# Designing a minibinder against a thioredoxin-like domain from Oceanospirillaceae

The target, a thioredoxin-like fold domain-containing protein from an Oceanospirillaceae bacterium (possibly one domain of it): MLPISSVWADTFVVFERPQQLHPDRVLVLVAEIENCSFCERVKQDFLLPLSLNKQWSSRFQVARIDLDSPQKLVDFVGQTTSQKAFAASLGADFSPTLMFLNPLSGARVGEDIVGLVTPDFYGFYLQQQIARAHEQLSQ

The starting design, a 63-residue minibinder: QSFRFNFYRRDGQYVLKAALFYYRRDGRREILAFMLRRADNPAEMIRLARRAMALFRRLARRR

Co-folded model of the target and the binder:
């Protein structure tokens, strides 16, 4: 049984395969590393509240990858690779990085948010990118 | 606006912690961006530092 304090730390699932994704929701892919306070701030202060907001929750879904992890996943072309190699293939170098992807193809449908940028405005920027990405999916 | 790059060694790896910031009128530092990455060797650290600088220059130009 996990301690109560550990339960809230991993609210979002790890990306393991495209088949786990809802086909009509923008994939917000979080590239992170262990012991990243900026990543925790992004997840807890911005992604989690937005994922619980009924005006937004049907437009996106969140999954995580670790930039340094050898843990395996199946990519968007059906090949097994590591989280580290997959993140590198997407050009994600820094923690945290949010990528906005088509859940079926893995193609970018929004502009990456690299780093915890402009904390006072991060929520508005996040909403803007989800809205752009969701519109792109509908086209 | 100012960049700060901290390079240090932790648990046998190199760590880059990068920040873009400015000083407010009251002298307090306002952070515009934070990011970090680990690397296994100095060549990768150099690549990451160049990439971080390019990203911060783009952020500093935005309105």
């Amino acid at each position: 049984m996990l301690p109560i304090s550990s339960v809230w730390a991993d609210t979002f699932v790890v990306f393991e395969r495209p088949q786990q994704l809802h086909p009509d929701r923008v994939l917000v892919l979080v590239a992170e590393i262990e012991n990243c306070s900026f990543c925790e701030r992004v997840k807890q202060d911005f992604l989690l509240p937005l994922s619980l907001n009924k005006q937004w929750s049907s437009r996106f879904q969140v999954a995580r990858i670790d930039l340094d992890s050898p843990q395996k996943l199946v990519d968007f072309v059906g090949q097994t690779t590591s989280q580290k190699a997959f993140a590198a293939s997407l050009g994600a170098d820094f923690s945290p990085t949010l990528m906005f992807l088509n859940p079926l193809s893995g193609a970018r449908v929004g502009e990456d948010i690299v780093g915890l940028v402009t904390p006072d405005f991060y929520g508005f920027y996040l909403q803007q990118q989800i809205a752009r990405a969701h519109e792109q999916l509908s086209q | 606006q100012s960049f700060r790059f901290n390079f240090y060694r932790r648990d046998g790896q190199y760590v880059l912690k990068a920040a873009l910031f400015y000083y407010r009128r009251d002298g307090r530092r306002e952070i515009l961006a934070f990011m970090l990455r680990r690397a296994d060797n100095p060549a990768e650290m150099i690549r990451l530092a160049r990439r971080a600088m390019a990203l911060f220059r783009r952020l500093a130009r935005r309105r």

The site is mostly loops, around the target's Ile33 to Cys36, Asp68, Asp93 to Pro96 and Val114 to Pro119, with Phe38, Arg41 and Lys84 on helices. The binder's strand 3 runs along it, making backbone hydrogen bonds to the target's Ser95, Leu116 and Thr118, while its helix 1 covers the target's Asp93 and Phe94.

All structures and binding effects described here are computed predictions, not laboratory measurements. Each variant is made from the best design so far and compared with it.

## Strand 3 and the helix beside it

Mutating the binder's arginine 37 to histidine lowers predicted affinity. On strand 3, Arg37 forms salt bridges with the target's Asp68 and Asp93, hydrogen bonds to the backbone of Leu67 and Asp93, and packs against Phe94. With histidine there is no reliable pose to inspect. Its rigid ring may fit poorly here, but that is a guess.

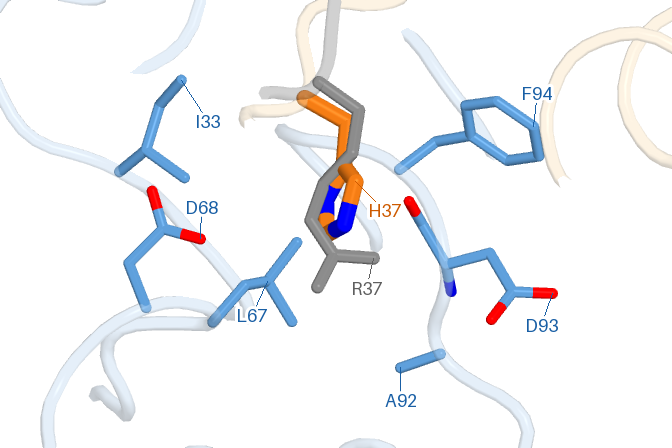
Binder arginine 37 to histidine near the target's Asp68, Asp93 and Phe94, with the old side chain gray, the new one orange and target residues blue. The close-ups each come from a single predicted structure, whose polar contacts are dashed; the text goes by what most predictions agree on, which may be fewer bonds.

With leucine 48 to methionine, on the binder's helix 1, the score is about level. Leu48 rests against the target's Asp93 and Phe94, whereas Met48 holds no lasting contact and the binder adopts a different pose. The contacts do not explain why this costs so little.

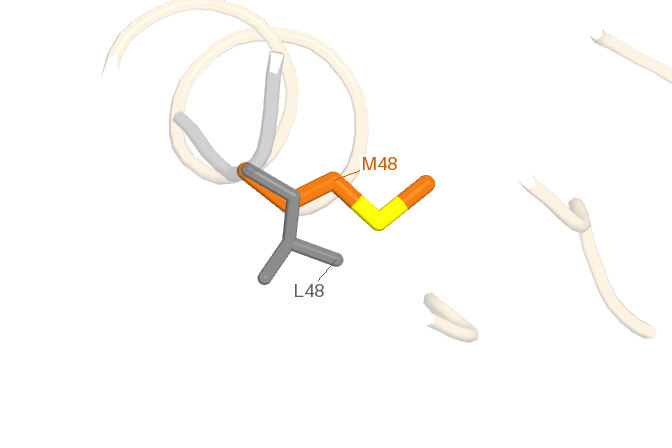
Binder leucine 48 to methionine, with the old binder laid onto the new pose and no target residue close enough to draw.

Further along that helix, arginine 58 to histidine leaves predicted affinity essentially unchanged. Neither side chain touches the target consistently, which probably explains the tolerance. The binder's Arg37 loses its hydrogen bond to the backbone of the target's Leu67, at no evident cost.

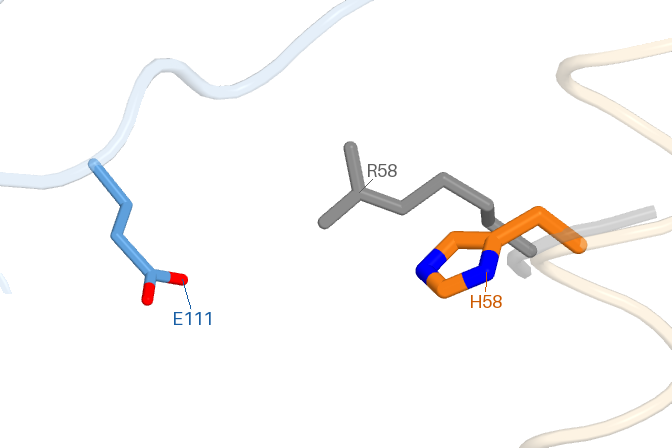
Binder arginine 58 to histidine, with the target's Glu111.

A variant combining phenylalanine 34 to isoleucine, arginine 37 to glutamine and arginine 47 to lysine scores below the best design so far. In the starting design, the binder's Phe34 packs against the target's Phe38, and both arginines pair with the target's Asp93. The model cannot place this variant with confidence, and the loss cannot be pinned on any one mutation.

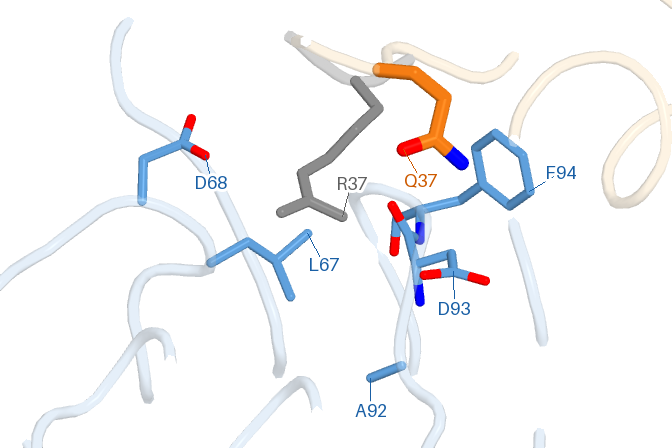
Binder arginine 37 to glutamine, laid onto the earlier pose beside the target's Asp68, Asp93 and Phe94.

Predicted affinity falls with alanine 52 to asparagine plus leucine 59 to methionine, both on helix 1. The binder's Ala52 sits against the target's Phe94, while its Leu59 only grazes the target's Val117. No dependable pose emerges. A larger, polar side chain crowding the aromatic ring is a plausible cause, although the two mutations are not separated.

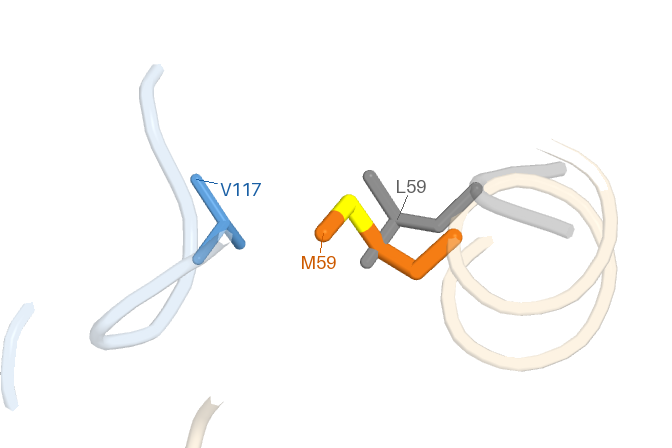
Binder leucine 59 to methionine, laid onto the earlier pose near the target's Val117.

Glutamate 30 to glutamine, on strand 3, makes no real difference to the score. The binder's Glu30 lies near the like-charged Asp120 of the target. Gln30 removes that pairing and just brushes the aspartate, and the binder's Phe34 gains packing on the target's Leu116. Any repulsion here seems to matter little, and the starting design stays in place.

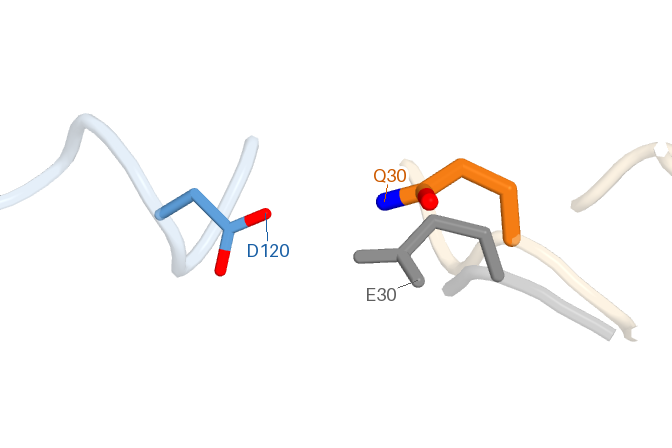
Binder glutamate 30 to glutamine, next to the target's Asp120.

## Around the target's Asp93 and Phe94

When arginine 37 goes to threonine, predicted affinity rises, and the mutation is carried forward. Thr37 gives up both salt bridges but keeps the hydrogen bond to the backbone of the target's Asp93 and the packing on Phe94. The neighboring binder Arg38 leaves the backbone of the target's Glu34, packs on Leu67 and Asp68, and hydrogen bonds to the Leu67 backbone. The binder's Arg47 loses its salt bridge to the target's Asp93, and its Leu48 loses touch with Phe94.

So the histidine result is unlikely to reflect lost charge alone. Threonine is small and β-branched, which suits a strand, and it may leave room for the binder's Arg38 that histidine or glutamine would not.

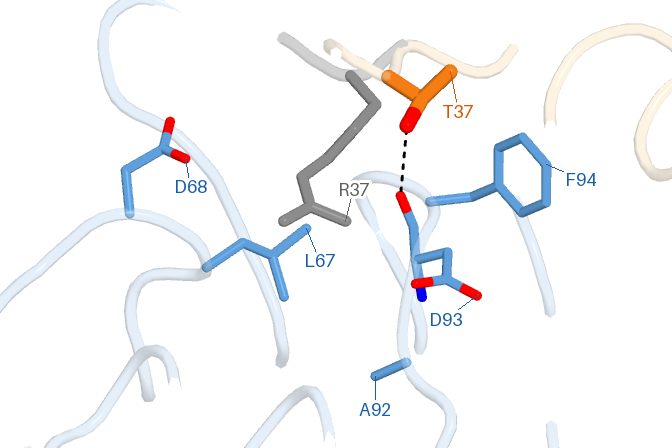
Binder arginine 37 to threonine among the target's Leu67, Asp68, Asp93 and Phe94.

Leucine 48 to serine scores below this threonine design. The binder's Leu48 packs against the target's Asp93, while Ser48 hardly reaches Phe94, and the binder's Arg38 loses its hold on the target's Leu67. Since methionine is tolerated, the position may need nonpolar bulk more than one particular contact.

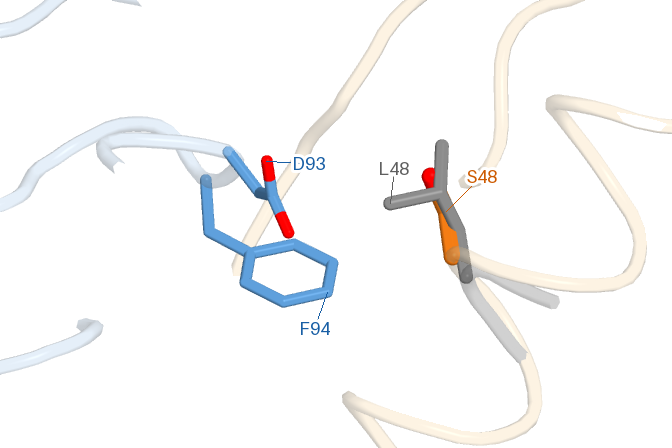
Binder leucine 48 to serine, facing the target's Asp93 and Phe94.

On strand 3, alanine 33 to glutamine together with methionine 35 to phenylalanine sends predicted affinity sharply down. The binder's Ala33 lies against the target's Val117, and its Met35 against Phe94 and Val114. Both replacements add bulk along the paired strand, and the prediction settles on no clear pose. Crowding is possible, but this variant cannot show where.

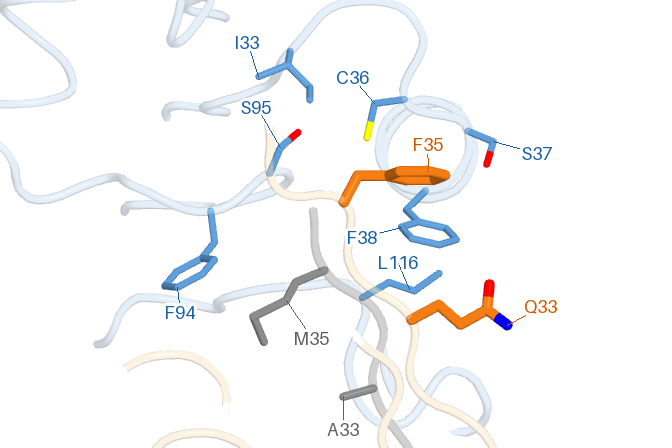
Binder methionine 35 to phenylalanine and alanine 33 to glutamine, laid onto the earlier pose with target residues including Phe38, Phe94, Ser95 and Leu116.

## The paired strand and the helix face

The score holds roughly steady for leucine 32 to tyrosine. Either binder residue makes the same backbone hydrogen bond to the target's Thr118, and tyrosine adds packing against it. This position seems to contribute mainly through its backbone, so Leu32 stays.

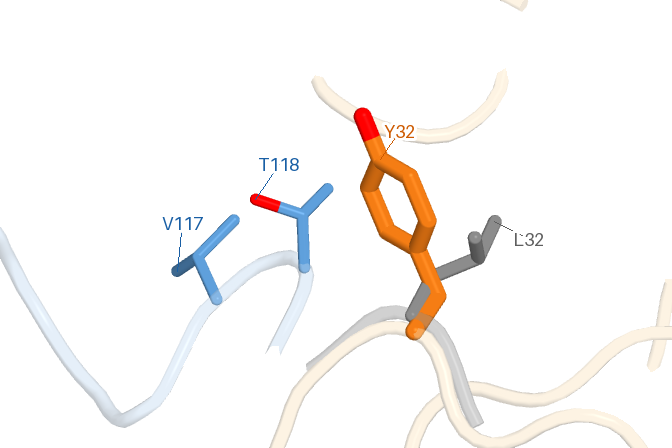
Binder leucine 32 to tyrosine beside the target's Val117 and Thr118.

Pairing leucine 48 to alanine with leucine 55 to isoleucine lowers predicted affinity. The binder's Ile55 still packs on the target's Phe94, but its Ala48 gives up Asp93 and scarcely meets Phe94. The pose shifts, separating binder Ala33 from target Val117 and binder Arg38 from target Leu67. This resembles the serine result and fits a need for bulk at position 48, though isoleucine may contribute too.

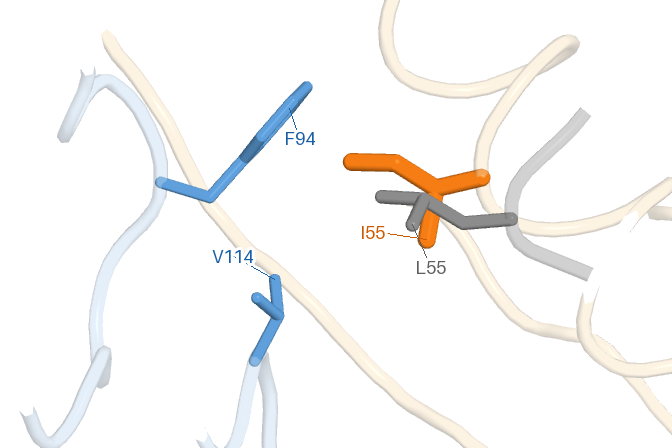
Binder leucine 55 to isoleucine, with the target's Phe94 and Val114.

Phenylalanine 34 to tyrosine plus arginine 51 to glutamine scores far below the best design so far. The binder's Phe34 packs on the target's Phe38 and Leu116, and its Arg51, on helix 1, lies across Phe94 and forms a salt bridge with Asp93. Glutamine cannot supply that charge, and tyrosine adds a hydroxyl that needs room. Either could matter, and no trustworthy pose is available to decide.

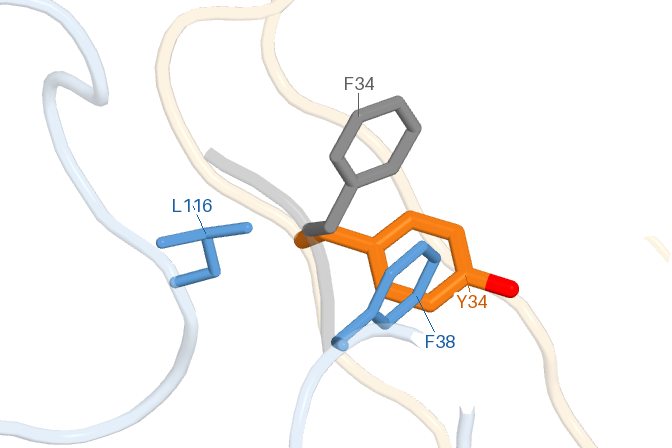
Binder phenylalanine 34 to tyrosine, laid onto the earlier pose by the target's Phe38 and Leu116.

With leucine 36 to methionine and arginine 51 to lysine, predicted affinity rises steeply, and both mutations are kept. On strand 3, Met36 touches the same target residues as leucine, Ile33, Cys36 and Phe38, and retains the backbone bond to Ser95. The binder's Lys51 preserves the salt bridge to the target's Asp93 and the packing on Phe94. Elsewhere, the binder's Gln13 gains a hydrogen bond to the target's Asp68.

The contacts change too little to explain so large a gain. Flexible methionine may fill its hydrophobic pocket more comfortably, but neither mutation is tested alone.

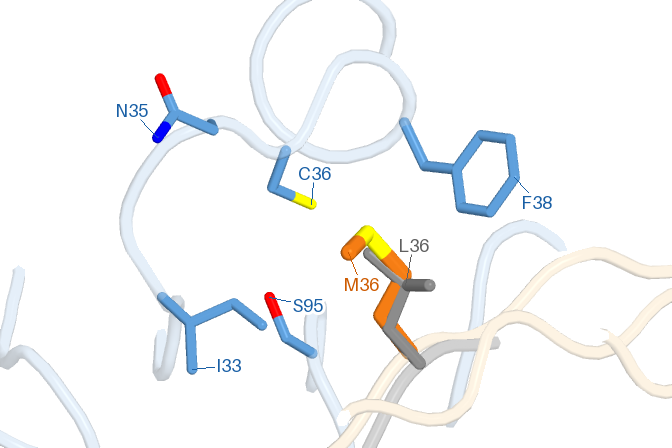
Binder leucine 36 to methionine among the target's Ile33, Cys36, Phe38 and Ser95.

## Side chains facing the target's Phe38 and Asp93

Phenylalanine 34 to glutamate scores above the best design so far and takes its place. The binder's Glu34 no longer packs on the target's Leu116, but keeps the backbone bond to it, still lies against Phe38 and adds a salt bridge to Arg41. Binder Met35 also gains packing on target Gly115, and binder Arg38 on target Ile33.

Glutamate probably suits this spot because its methylenes can cover the ring while its carboxylate reaches a positive charge. Neither isoleucine nor tyrosine offers that combination.

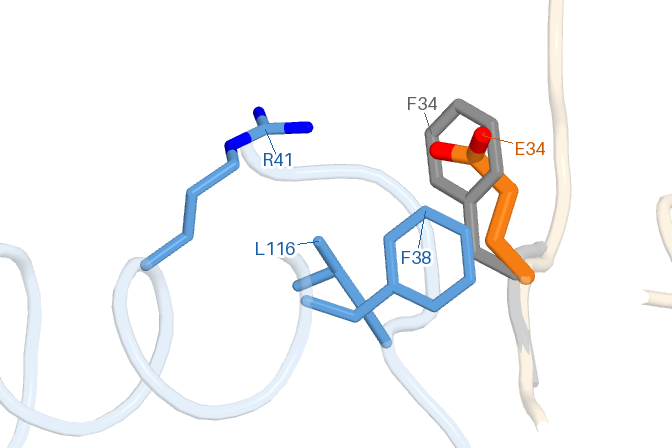
Binder phenylalanine 34 to glutamate, with the target's Phe38, Arg41 and Leu116.

A large fall in predicted affinity follows arginine 10 to alanine with lysine 51 to tyrosine. On the binder's strand 1, Arg10 hydrogen bonds to the backbone of the target's Glu34, which alanine does not reach. The binder's Tyr51 still packs on the target's Phe94 but loses the salt bridge to Asp93. Both variants that neutralize position 51 fare very poorly, suggesting that its charge matters, although each carries a second mutation.

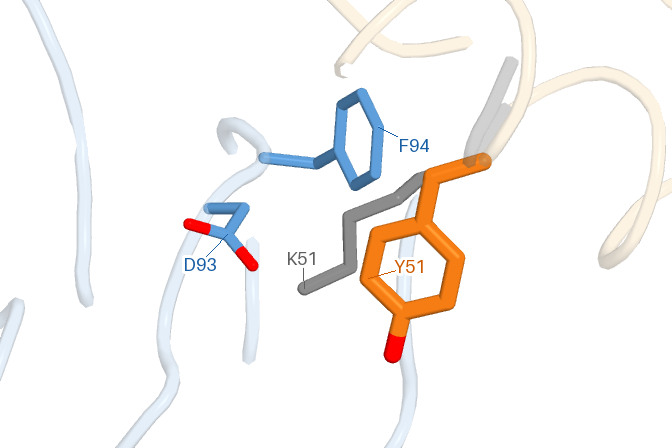
Binder lysine 51 to tyrosine beside the target's Asp93 and Phe94.

## Along the target's Val114 to Pro119 loop

Leucine 59 to glutamate and arginine 63 to glutamine, at the binder's C-terminal end, leave the score much the same. Neither original residue has a stable target contact in this design. Glu59 skims the target's Val117 and Thr118, Gln63 skims Thr118, and the binder's Arg38 slips off the target's Ile33. These positions appear peripheral, and the pair is not kept.

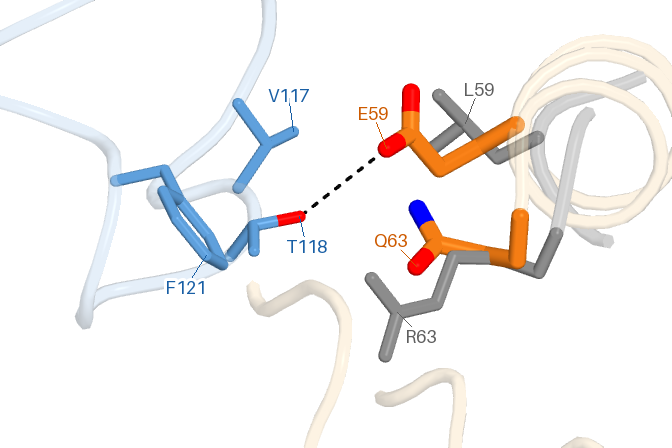
Binder leucine 59 to glutamate and arginine 63 to glutamine near the target's Val117, Thr118 and Phe121.

For isoleucine 31 to proline, alanine 33 to glutamine and arginine 63 to glutamine together, predicted affinity rises, and all three are kept. The binder's Gln33 maintains alanine's packing on the target's Val117 and adds a hydrogen bond to the Val114 backbone. Its Pro31 lightly touches the target's Pro119, where isoleucine had no steady contact, and position 63 stays clear of the target.

The new hydrogen bond is an appealing explanation, but proline could also help by stiffening the strand. Since Gln33 is accommodated here, Phe35 becomes the likelier cause of the earlier drop with that pair, though the surrounding sequence differs.

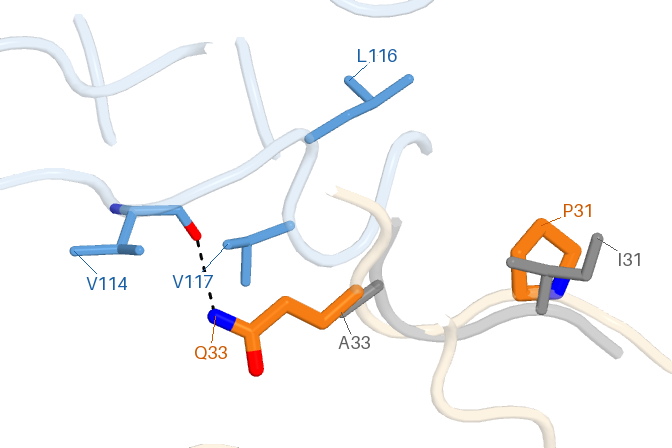
Binder alanine 33 to glutamine and isoleucine 31 to proline, with the target's Val114, Leu116 and Val117.

## What this target wants from a binder

That variant is the best overall, scoring far above the starting design with a confidently predicted interface: QSFRFNFYRRDGQYVLKAALFYYRRDGRREPLQEMMTRADNPAEMIRLARKAMALFRRLARRQ

It carries Pro31, Gln33, Glu34, Met36, Thr37, Lys51 and Gln63 in place of the original residues.

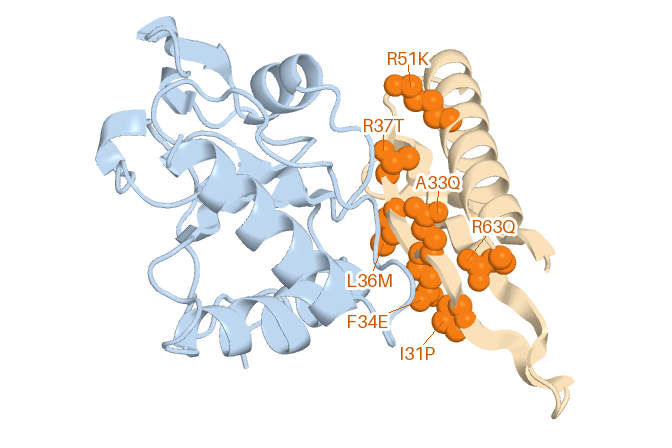
The final complex, with the target pale blue, the binder pale orange and side chains that differ from the start as orange spheres.

The predictions favor a strand whose backbone at binder positions 32, 34 and 36 pairs with the target's Thr118, Leu116 and Ser95. Along it, they favor methionine at 36 against the target's Ile33, Cys36 and Phe38, a compact threonine at 37, and a glutamine at 33 that reaches the target's backbone. Glutamate is preferred to phenylalanine at 34, although its salt bridge to the target's Arg41 is not seen in the final model.

The target's Phe94 is best covered by the binder's Met35, Thr37, Ala52 and Leu55, with a bulky nonpolar residue nearby at 48 and a positive side chain at 51. In the final model, binder Lys51 and Arg47 pair with target Asp93, binder Arg38 with target Asp68, and binder Asp40 with target Lys84. The binder's Arg10 and Gln13 add hydrogen bonds.

The predictions argue against histidine at binder position 37 and small residues at 48. Less certainly, since these mutations come only in combinations, they also argue against an aromatic ring at 35, asparagine at 52 and loss of the charge at 51. The side chains tried at 30, 32, 58, 59 and 63 show no clear benefit of their own.